Side-chain replacements in an antibody Fv designed against a MoaD/ThiS family protein

The target was a MoaD/ThiS family protein from the Terrabacteria group: MTSIELRLPSMLASAAGGSTRIRVTGETARQALDDAFARHPLLRTHLLDEEGHVREHVHLFLNEDDIRERLAAELHEGDQLVVLQQMSGGRS

The starting heavy (HC) and light (LC) variable domains, each numbered sequentially, were: VH: QVQLVQSGAELKKPGSSVKVSCKASGYTRKNGEMNWVKQAPGQGLEWIGRIFRPVGHVHYNQDFKDKATLTVDKSTNTAYMELSSLRSEDTAVYYCARERLSYLIDWGQGTLVTVSS VL: DIQMTQSPSTLSASVGDRVTITCKASENVEDFLSWYQQKPGKAPKLLIYGADRLGTGVPSRFSGSGSGTDFTLTISSLQPDDFATYYCGQNSNDSMTFGQGTKVEVK

Structure prediction before any mutation:
């Protein structure tokens, strides 16, 4: 069991109890997300579609790697998952 | 193990700009944001902002959003902070600091920026 | 922004004393609270993270406690190496803030 941090965009803080930072546990990215969803069910609706896929406008990074297609990715102690939402024409 | 090496001290005139670099080396899992922190002489710590290195997304302290610009060059593993329109109150030591699990685990040695005519 | 207030601003102590520094947040920061130690001319060093967890290589005489808005750093028996300035810092949202610092100096 690996303890990591899930980071959220500020727009999702209300779905996560007012925080943009959630400590989560899991062996894979999917398990860590499920840990967050067990405590914050509305967050699941914002991040995943009805079929359990990451929504098209959502980007999910494991550390610096985009893993929206690799939720089975293995976690290590001190990893972070970062959620970003892409706006039309948005840049950073 | 991770080392953050900052560029050297700068002596600048009011109205000019300065770009401070922070090069990361050593083992890392390539996670966390790079943060910048100001410490004016004899003063405490003031957070400037953080940059999420993979895409260059930045969160600024509102007090610095018109003063500082944070960027990253991933090819050289170097973060930059540019301060514009320098004034005497910008005289400070500036630190870069690597964030992990919401705390600043690794700190650069600091870069003294002195603004005087 | 979440305001962080440390007490006291300066503390005079002798080797062997129990030292207590407090940090109060203007809003709930849960356990996203860290303590940093800084010696003159040096960068800050992480001491405590997650409110109560020791950083790597930090002596066990340091301890942290608290959650929410009220936090405490304790040095159970002050050593000569512990004369320094201590900062609390919160990072619970997109805007990190620090306390103003507490200087622990020789009595």
């Amino acid at each position: 069991m690996t303890s990591i941090e899930l980071r959220l965009p500020s727009m999702l803080a209300s779905a996560a109890g007012g925080s943009t930072r959630i400590r989560v546990t899991g062996e894979t990215a999917r398990q860590a997300l499920d840990d967050a969803f067990a405590r914050h069910p509305l967050l699941r609706t914002h991040l995943l579609d009805e079929e359990g896929h990451v929504r098209e406008h959502v980007h999910l990074f494991l550390n610096e790697d985009d893993i929206r297609e690799r939720l089975a990715a293995e976690l290590h102690e001190g990893d972070q998952l970062v959620v970003l939402q892409q706006m039309s024409g948005g840049r950073s | 193990q991770v080392q953050l090496v900052q560029s050297g001290a700068e002596l600048k005139k009011p109205g000019s700009s300065v770009k401070v670099s922070c090069k990361a080396s050593g083992y890392t899992r390539k996670n966390g944001e790079m943060n910048w922190v100001k410490q004016a002489p004899g003063q405490g710590l003031e957070w400037i902002g953080r940059i999420f290195r993979p895409v260059g997304h930045v969160h600024y302290n509102q007090d610095f959003k018109d003063k500082a610009t944070l960027t990253v060059d991933k090819s050289t593993n170097t973060a930059y902070m540019e301060l514009s329109s320098l004034r005497s109150e910008d005289t400070a030591v500036y630190y870069c600091a690597r964030e992990r699990l919401s705390y600043l685990i690794d700190w650069g040695q600091g870069t003294l920026v002195t603004v005087s005519s | 922004d979440i305001q962080m207030t440390q007490s006291p601003s300066t503390l005079s102590a002798s080797v062997g004393d129990r030292v207590t520094i407090t940090c109060k947040a203007s809003e709930n920061v849960e356990d996203f609270l860290s303590w940093y130690q800084q010696k003159p001319g040096k960068a800050p060093k992480l001491l405590i993270y997650g409110a109560d967890r020791l950083g790597t290589g930090v002596p066990s005489r340091f301890s942290g406690s608290g959650s929410g808005t009220d936090f405490t750093l304790t040095i159970s028996s002050l050593q000569p190496d512990d004369f320094a300035t201590y900062y609390c810092g919160q990072n619970s949202n997109d805007s990190m803030t620090f306390g103003q610092g507490t200087k622990v100096e020789v009595k």

All structures were predicted, and all binding outcomes were computed from them rather than measured.

The first variant, LC D31W/F32E, replaced an aspartate that formed a salt bridge with target Arg23 and a phenylalanine that lay against target Arg21 and Arg23. It ranked far worse than the starting design. No reliable binding mode emerged, suggesting that the arrangement of acid and ring mattered, although the two replacements were not separated.

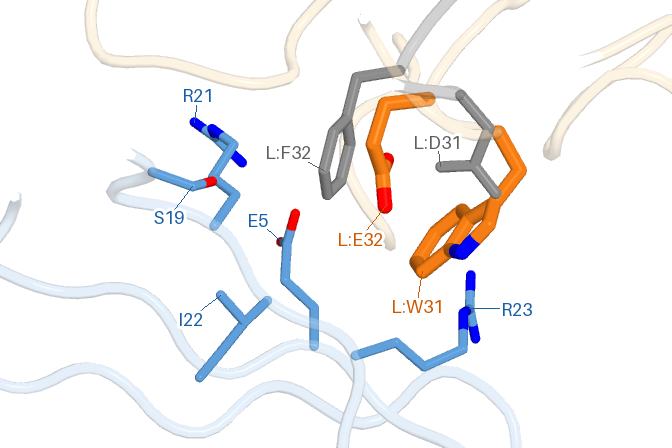
LC D31W/F32E is shown near target Arg21 and Arg23, with old side chains gray, new ones orange and target residues blue. In every panel, a dashed line is a polar contact in that particular model; some don't hold up in repeat predictions, and the text doesn't count them.

In HC R29D/P54R, the original arginine only grazed target Asn63, while the proline rested on target Phe61 and Glu64. The modelled interaction became much weaker. The antibody could not be placed with confidence, and either the charge reversal or the loss of the rigid proline may have been responsible.

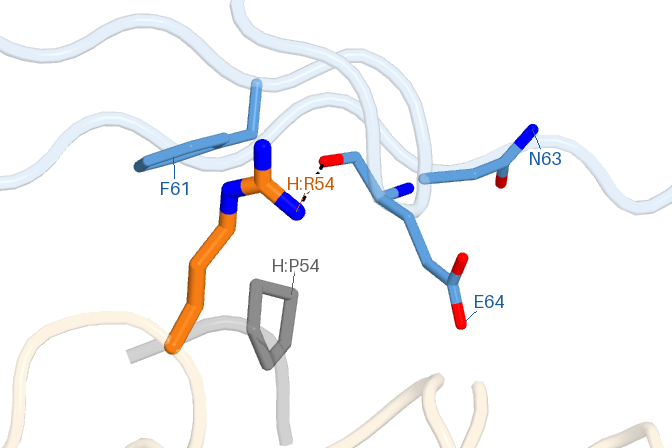
HC P54R is shown with target Phe61, Asn63 and Glu64.

HC S102I removed a hydroxyl that hydrogen-bonded to target Glu5 and Arg21. This variant greatly underperformed the starting design in silico. It gave no dependable complex, perhaps because nothing in this sequence background compensated for the lost bonds.

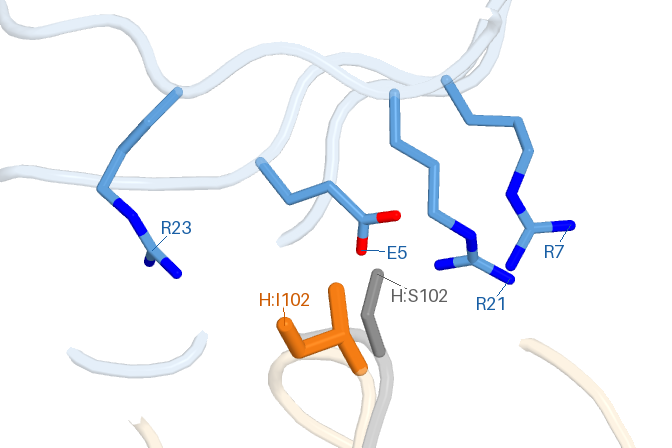
HC S102I is shown with target Glu5 and Arg21.

HC S102Q was combined with LC F32W, altering the same serine and the ring beside target Arg21 and Arg23. The pair ranked worse. Glutamine lay against target Glu5 and Arg21 without the serine's hydrogen bonds, while tryptophan additionally reached target Ile22. The extra bulk may have been a poor substitute for polar bonds, but neither replacement was tested alone.

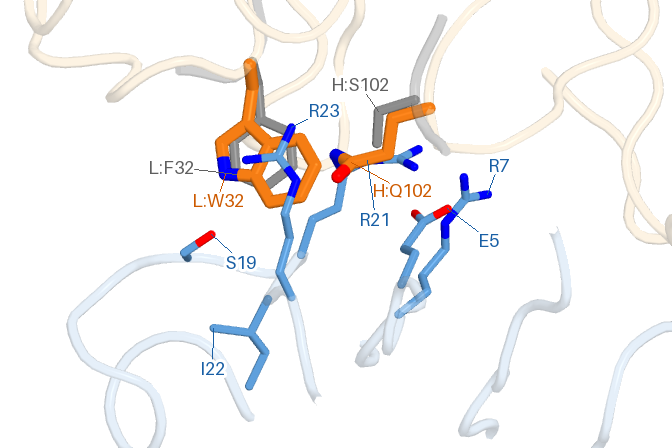
HC S102Q and LC F32W are shown with target Glu5, Arg21, Ile22 and Arg23.

HC L101N changed a CDR-H3 leucine that sat against target Gly78. The replacement was computed to be favorable and was carried forward. Asparagine made only glancing contact with target Glu5, Gly78, Asp79 and Gln80. An amide plausibly suited these polar surroundings better than a hydrocarbon, though no specific new bond explained the gain.

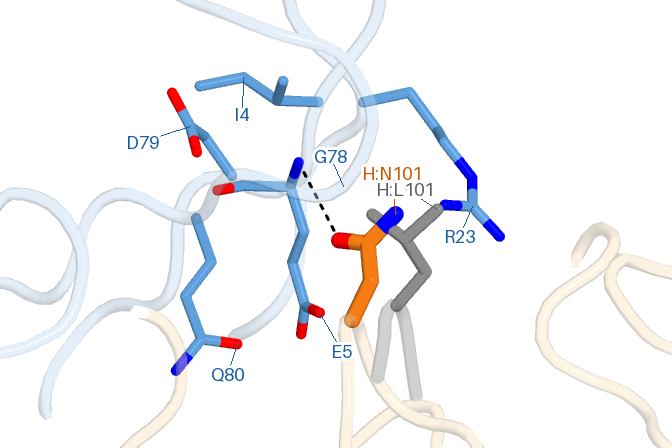
HC L101N is shown with target Glu5, Gly78, Asp79 and Gln80.

HC P54Y/N101A replaced that lightly engaged asparagine together with the proline on target Phe61 and Glu64. Against the best design so far, it ranked far worse. Its binding mode was uncertain, as in the earlier variant lacking HC Pro54. This hinted that proline shaped CDR-H2, although both variants carried a second replacement.

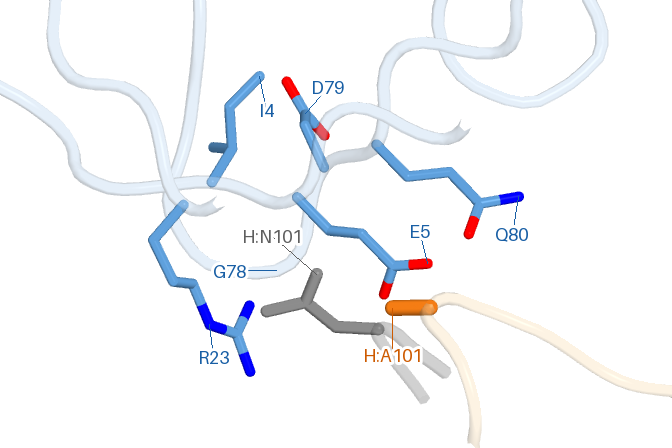
HC N101A is shown with target Glu5, Gly78, Asp79 and Gln80.

HC V55R exchanged a valine in contact with target Phe61 for arginine. The modelled interaction weakened. Arginine retained that contact and extended to target His59 and Leu84, but the cost of placing a charge on a largely hydrophobic patch probably outweighed the wider coverage.

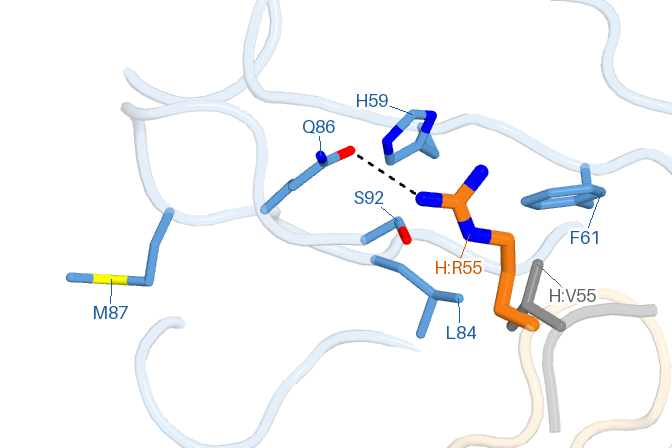
HC V55R is shown with target His59, Phe61 and Leu84.

The next variant joined HC E99P to LC G50H. The glutamate had formed salt bridges with target Arg7 and Arg21, whereas the glycine scarcely reached target Arg23. The combination was computed to be strongly unfavorable. Histidine gained a hydrogen bond to target Glu5, but proline made no lasting contact, and HC Ser102 lost its bond to target Arg21. Lost charge pairing and an altered loop shape were plausible causes.

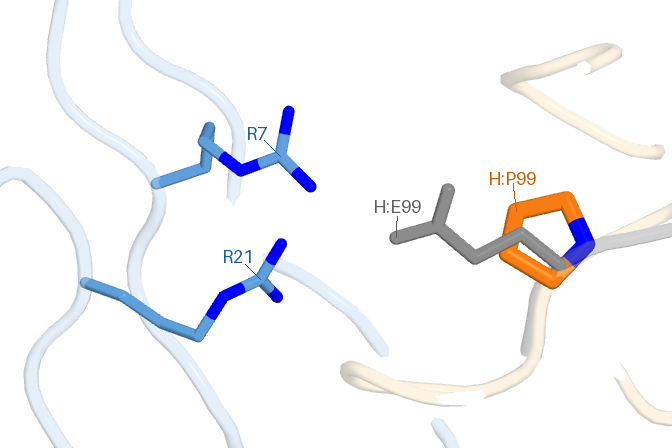
HC E99P is shown with target Arg7 and Arg21.

HC E99L changed only the glutamate that paired with target Arg7 and Arg21. It underperformed in silico by a wide margin. Leucine merely brushed target Arg7, which supported the inference that these arginines called for a negative charge at this position.

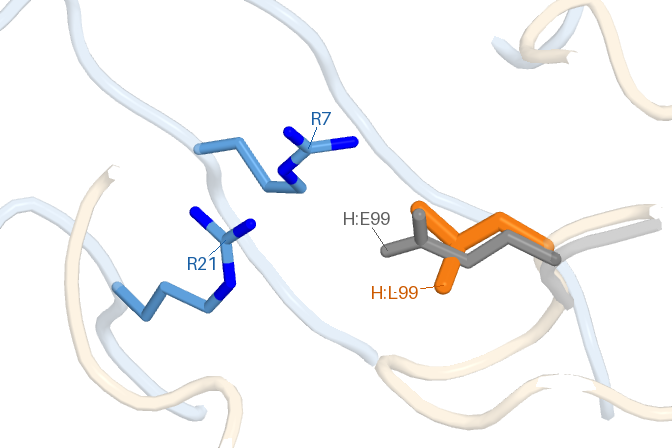
HC E99L is shown with target Arg7 and Arg21.

LC D94R reversed the charge of a residue in marginal contact with target Leu8, Ser10 and Thr20. The variant ranked worse. Arginine settled against target Ser10, while HC Glu99 came close to the like-charged target Glu5. That repulsion, or added positive charge facing an arginine-rich surface, may have contributed.

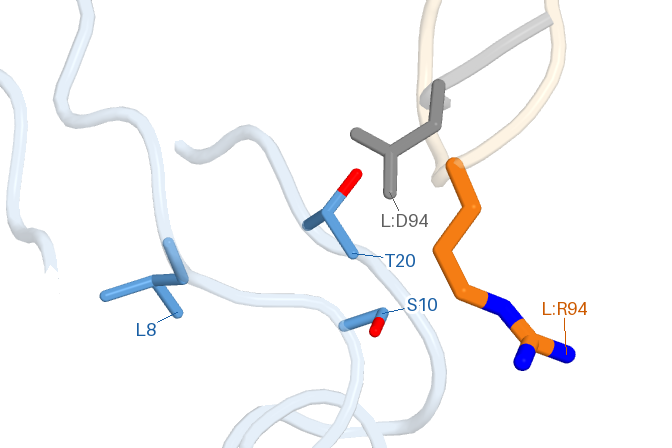
LC D94R is shown with target Leu8, Ser10 and Thr20.

HC E33D shortened an acidic side chain that lay along target Arg7 and formed a salt bridge with it. This variant outperformed the best design so far in silico and succeeded it. Aspartate preserved the bridge. Nearby, HC Arg29 engaged target His76 and took over from HC Lys30 in pairing with target Asp79, so the shorter acid may have let CDR-H1 seat more favorably.

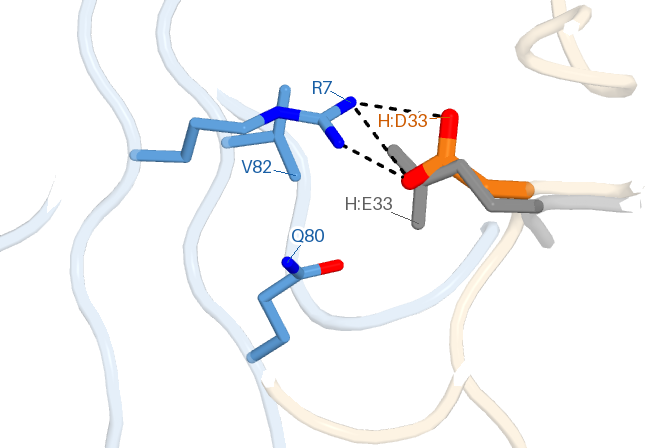
HC E33D is shown with target Arg7, Gln80 and Val82.

HC S102I/Y103T replaced the serine, which by then simply rested against target Arg21, and a tyrosine without persistent target contact. The modelled interaction grew stronger, and both replacements were kept. Isoleucine lay against target Glu5 and Arg21, while threonine remained unengaged. HC Asp33 and the backbone of HC Gly32 gained hydrogen bonds to target Gln80, and HC Arg100 settled onto target Gly78. Because S102I alone had ranked far worse in the starting design, its effect apparently depended on Y103T, the earlier retained replacements, or both.

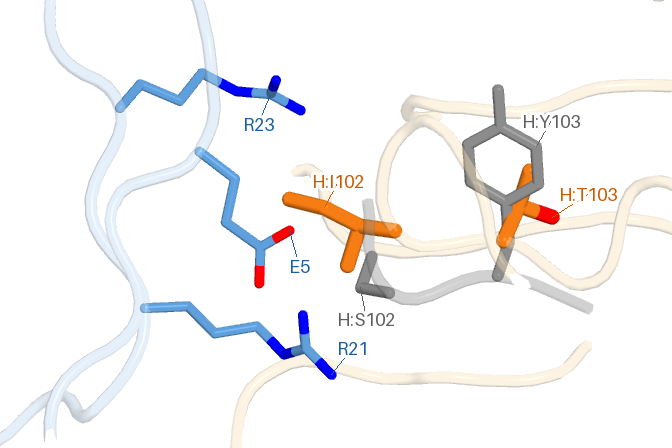
HC S102I/Y103T is shown with target Glu5, Arg21 and Arg23.

HC N101G removed a side chain that now only skimmed target Glu77 and Gly78. The result ranked far worse. Glycine still grazed target Gly78, but HC Gly32 and Asp33 lost their bonds to target Gln80, and HC Ile102 left target Arg21. A more flexible CDR-H3 may have unsettled these neighboring contacts.

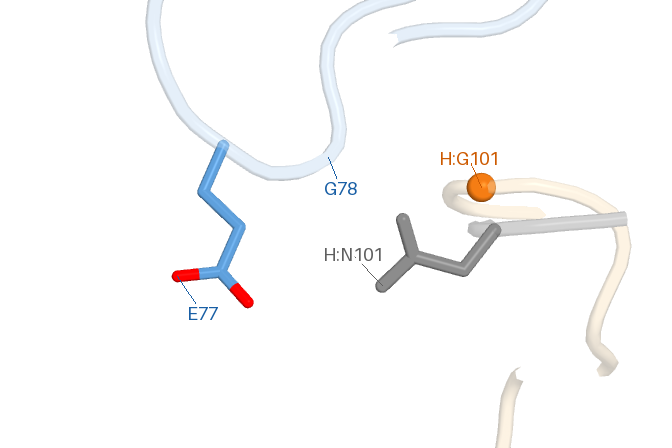
HC N101G is shown with target Glu77 and Gly78.

HC R29N replaced an arginine that leaned on target His76 and hydrogen-bonded to it. The ranking was essentially unchanged, and arginine was retained. Asparagine had no stable target contact, while LC Asp94 gained a hydrogen bond to target Ser10. Either the histidine contact contributed little or the new bond offset its loss.

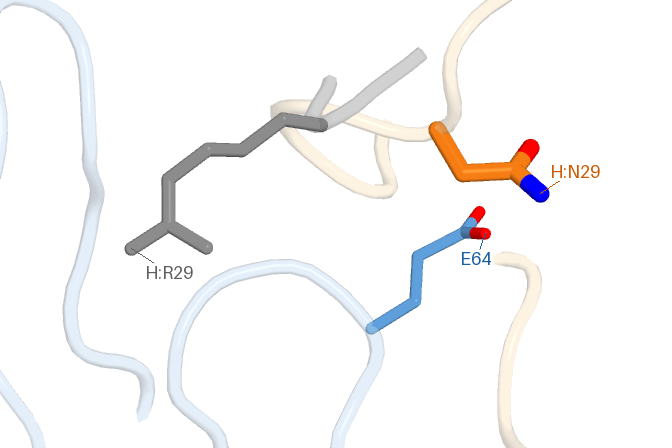
HC R29N is shown with target Glu64, with the previous binder superimposed on the new pose.

HC D33G deleted the side chain that bridged to target Arg7 and hydrogen-bonded to target Gln80. It was computed to be highly unfavorable. Glycine hardly reached target Gln80, and the backbone bond from HC Gly32 also disappeared. HC Glu99 regained a bridge to target Arg7, but apparently could not compensate.

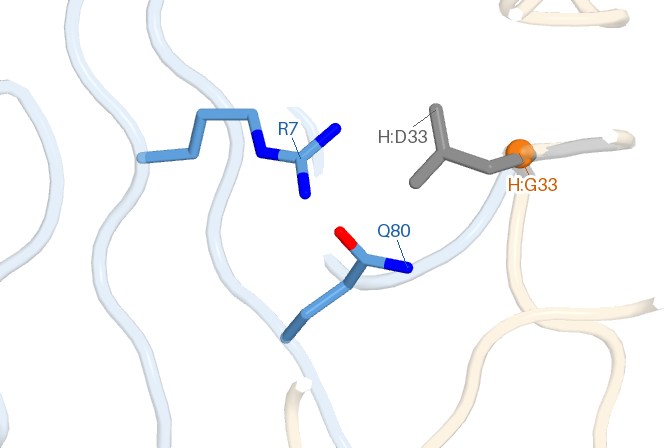
HC D33G is shown with target Arg7 and Gln80.

HC D33N converted the same partner of target Arg7 and Gln80 into its neutral amide. The modelled interaction weakened sharply. Asparagine touched both residues only faintly, and the HC Gly32 bond was again lost. Since size was nearly conserved, the negative charge was probably the decisive property.

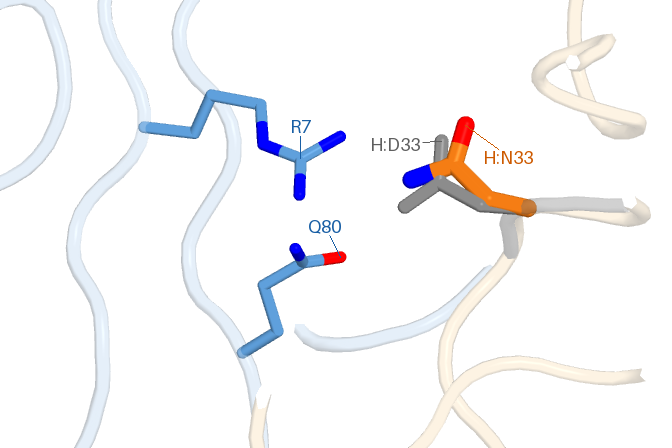
HC D33N is shown with target Arg7 and Gln80.

The best design overall carried HC E33D/L101N/S102I/Y103T, ranked far better than the starting design and had a confidently predicted interface: VH: QVQLVQSGAELKKPGSSVKVSCKASGYTRKNGDMNWVKQAPGQGLEWIGRIFRPVGHVHYNQDFKDKATLTVDKSTNTAYMELSSLRSEDTAVYYCARERNITLIDWGQGTLVTVSS VL: DIQMTQSPSTLSASVGDRVTITCKASENVEDFLSWYQQKPGKAPKLLIYGADRLGTGVPSRFSGSGSGTDFTLTISSLQPDDFATYYCGQNSNDSMTFGQGTKVEVK

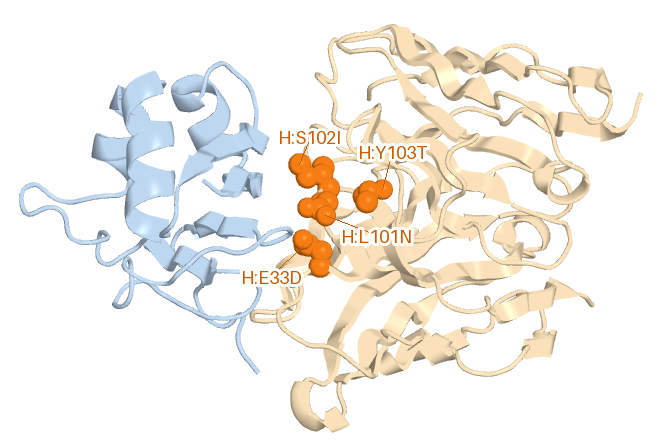
The final complex is shown with the target pale blue, the binder pale orange and the side chains of HC E33D/L101N/S102I/Y103T as orange spheres.

Taken together, the predictions favored a binder that met the target's arginines with acids. The clearest cases were HC Asp33 at target Arg7, where aspartate was preferred to glutamate, and HC Glu99 at target Arg21. LC Asp31 and Phe32 at target Arg23 also appeared worth preserving, though they were changed only in paired replacements. The target's Phe61, Val82 and Leu84 patch was covered by nonpolar HC Phe52, which was never varied, with HC Pro54 and Val55 alongside. In CDR-H3, the predictions favored asparagine at HC 101, and isoleucine at HC 102 only in the later background with Thr103. They disfavored neutralizing HC 33 or 99, placing glycine at HC 101, and introducing arginine at HC 55 or LC 94, even where it touched more of the target.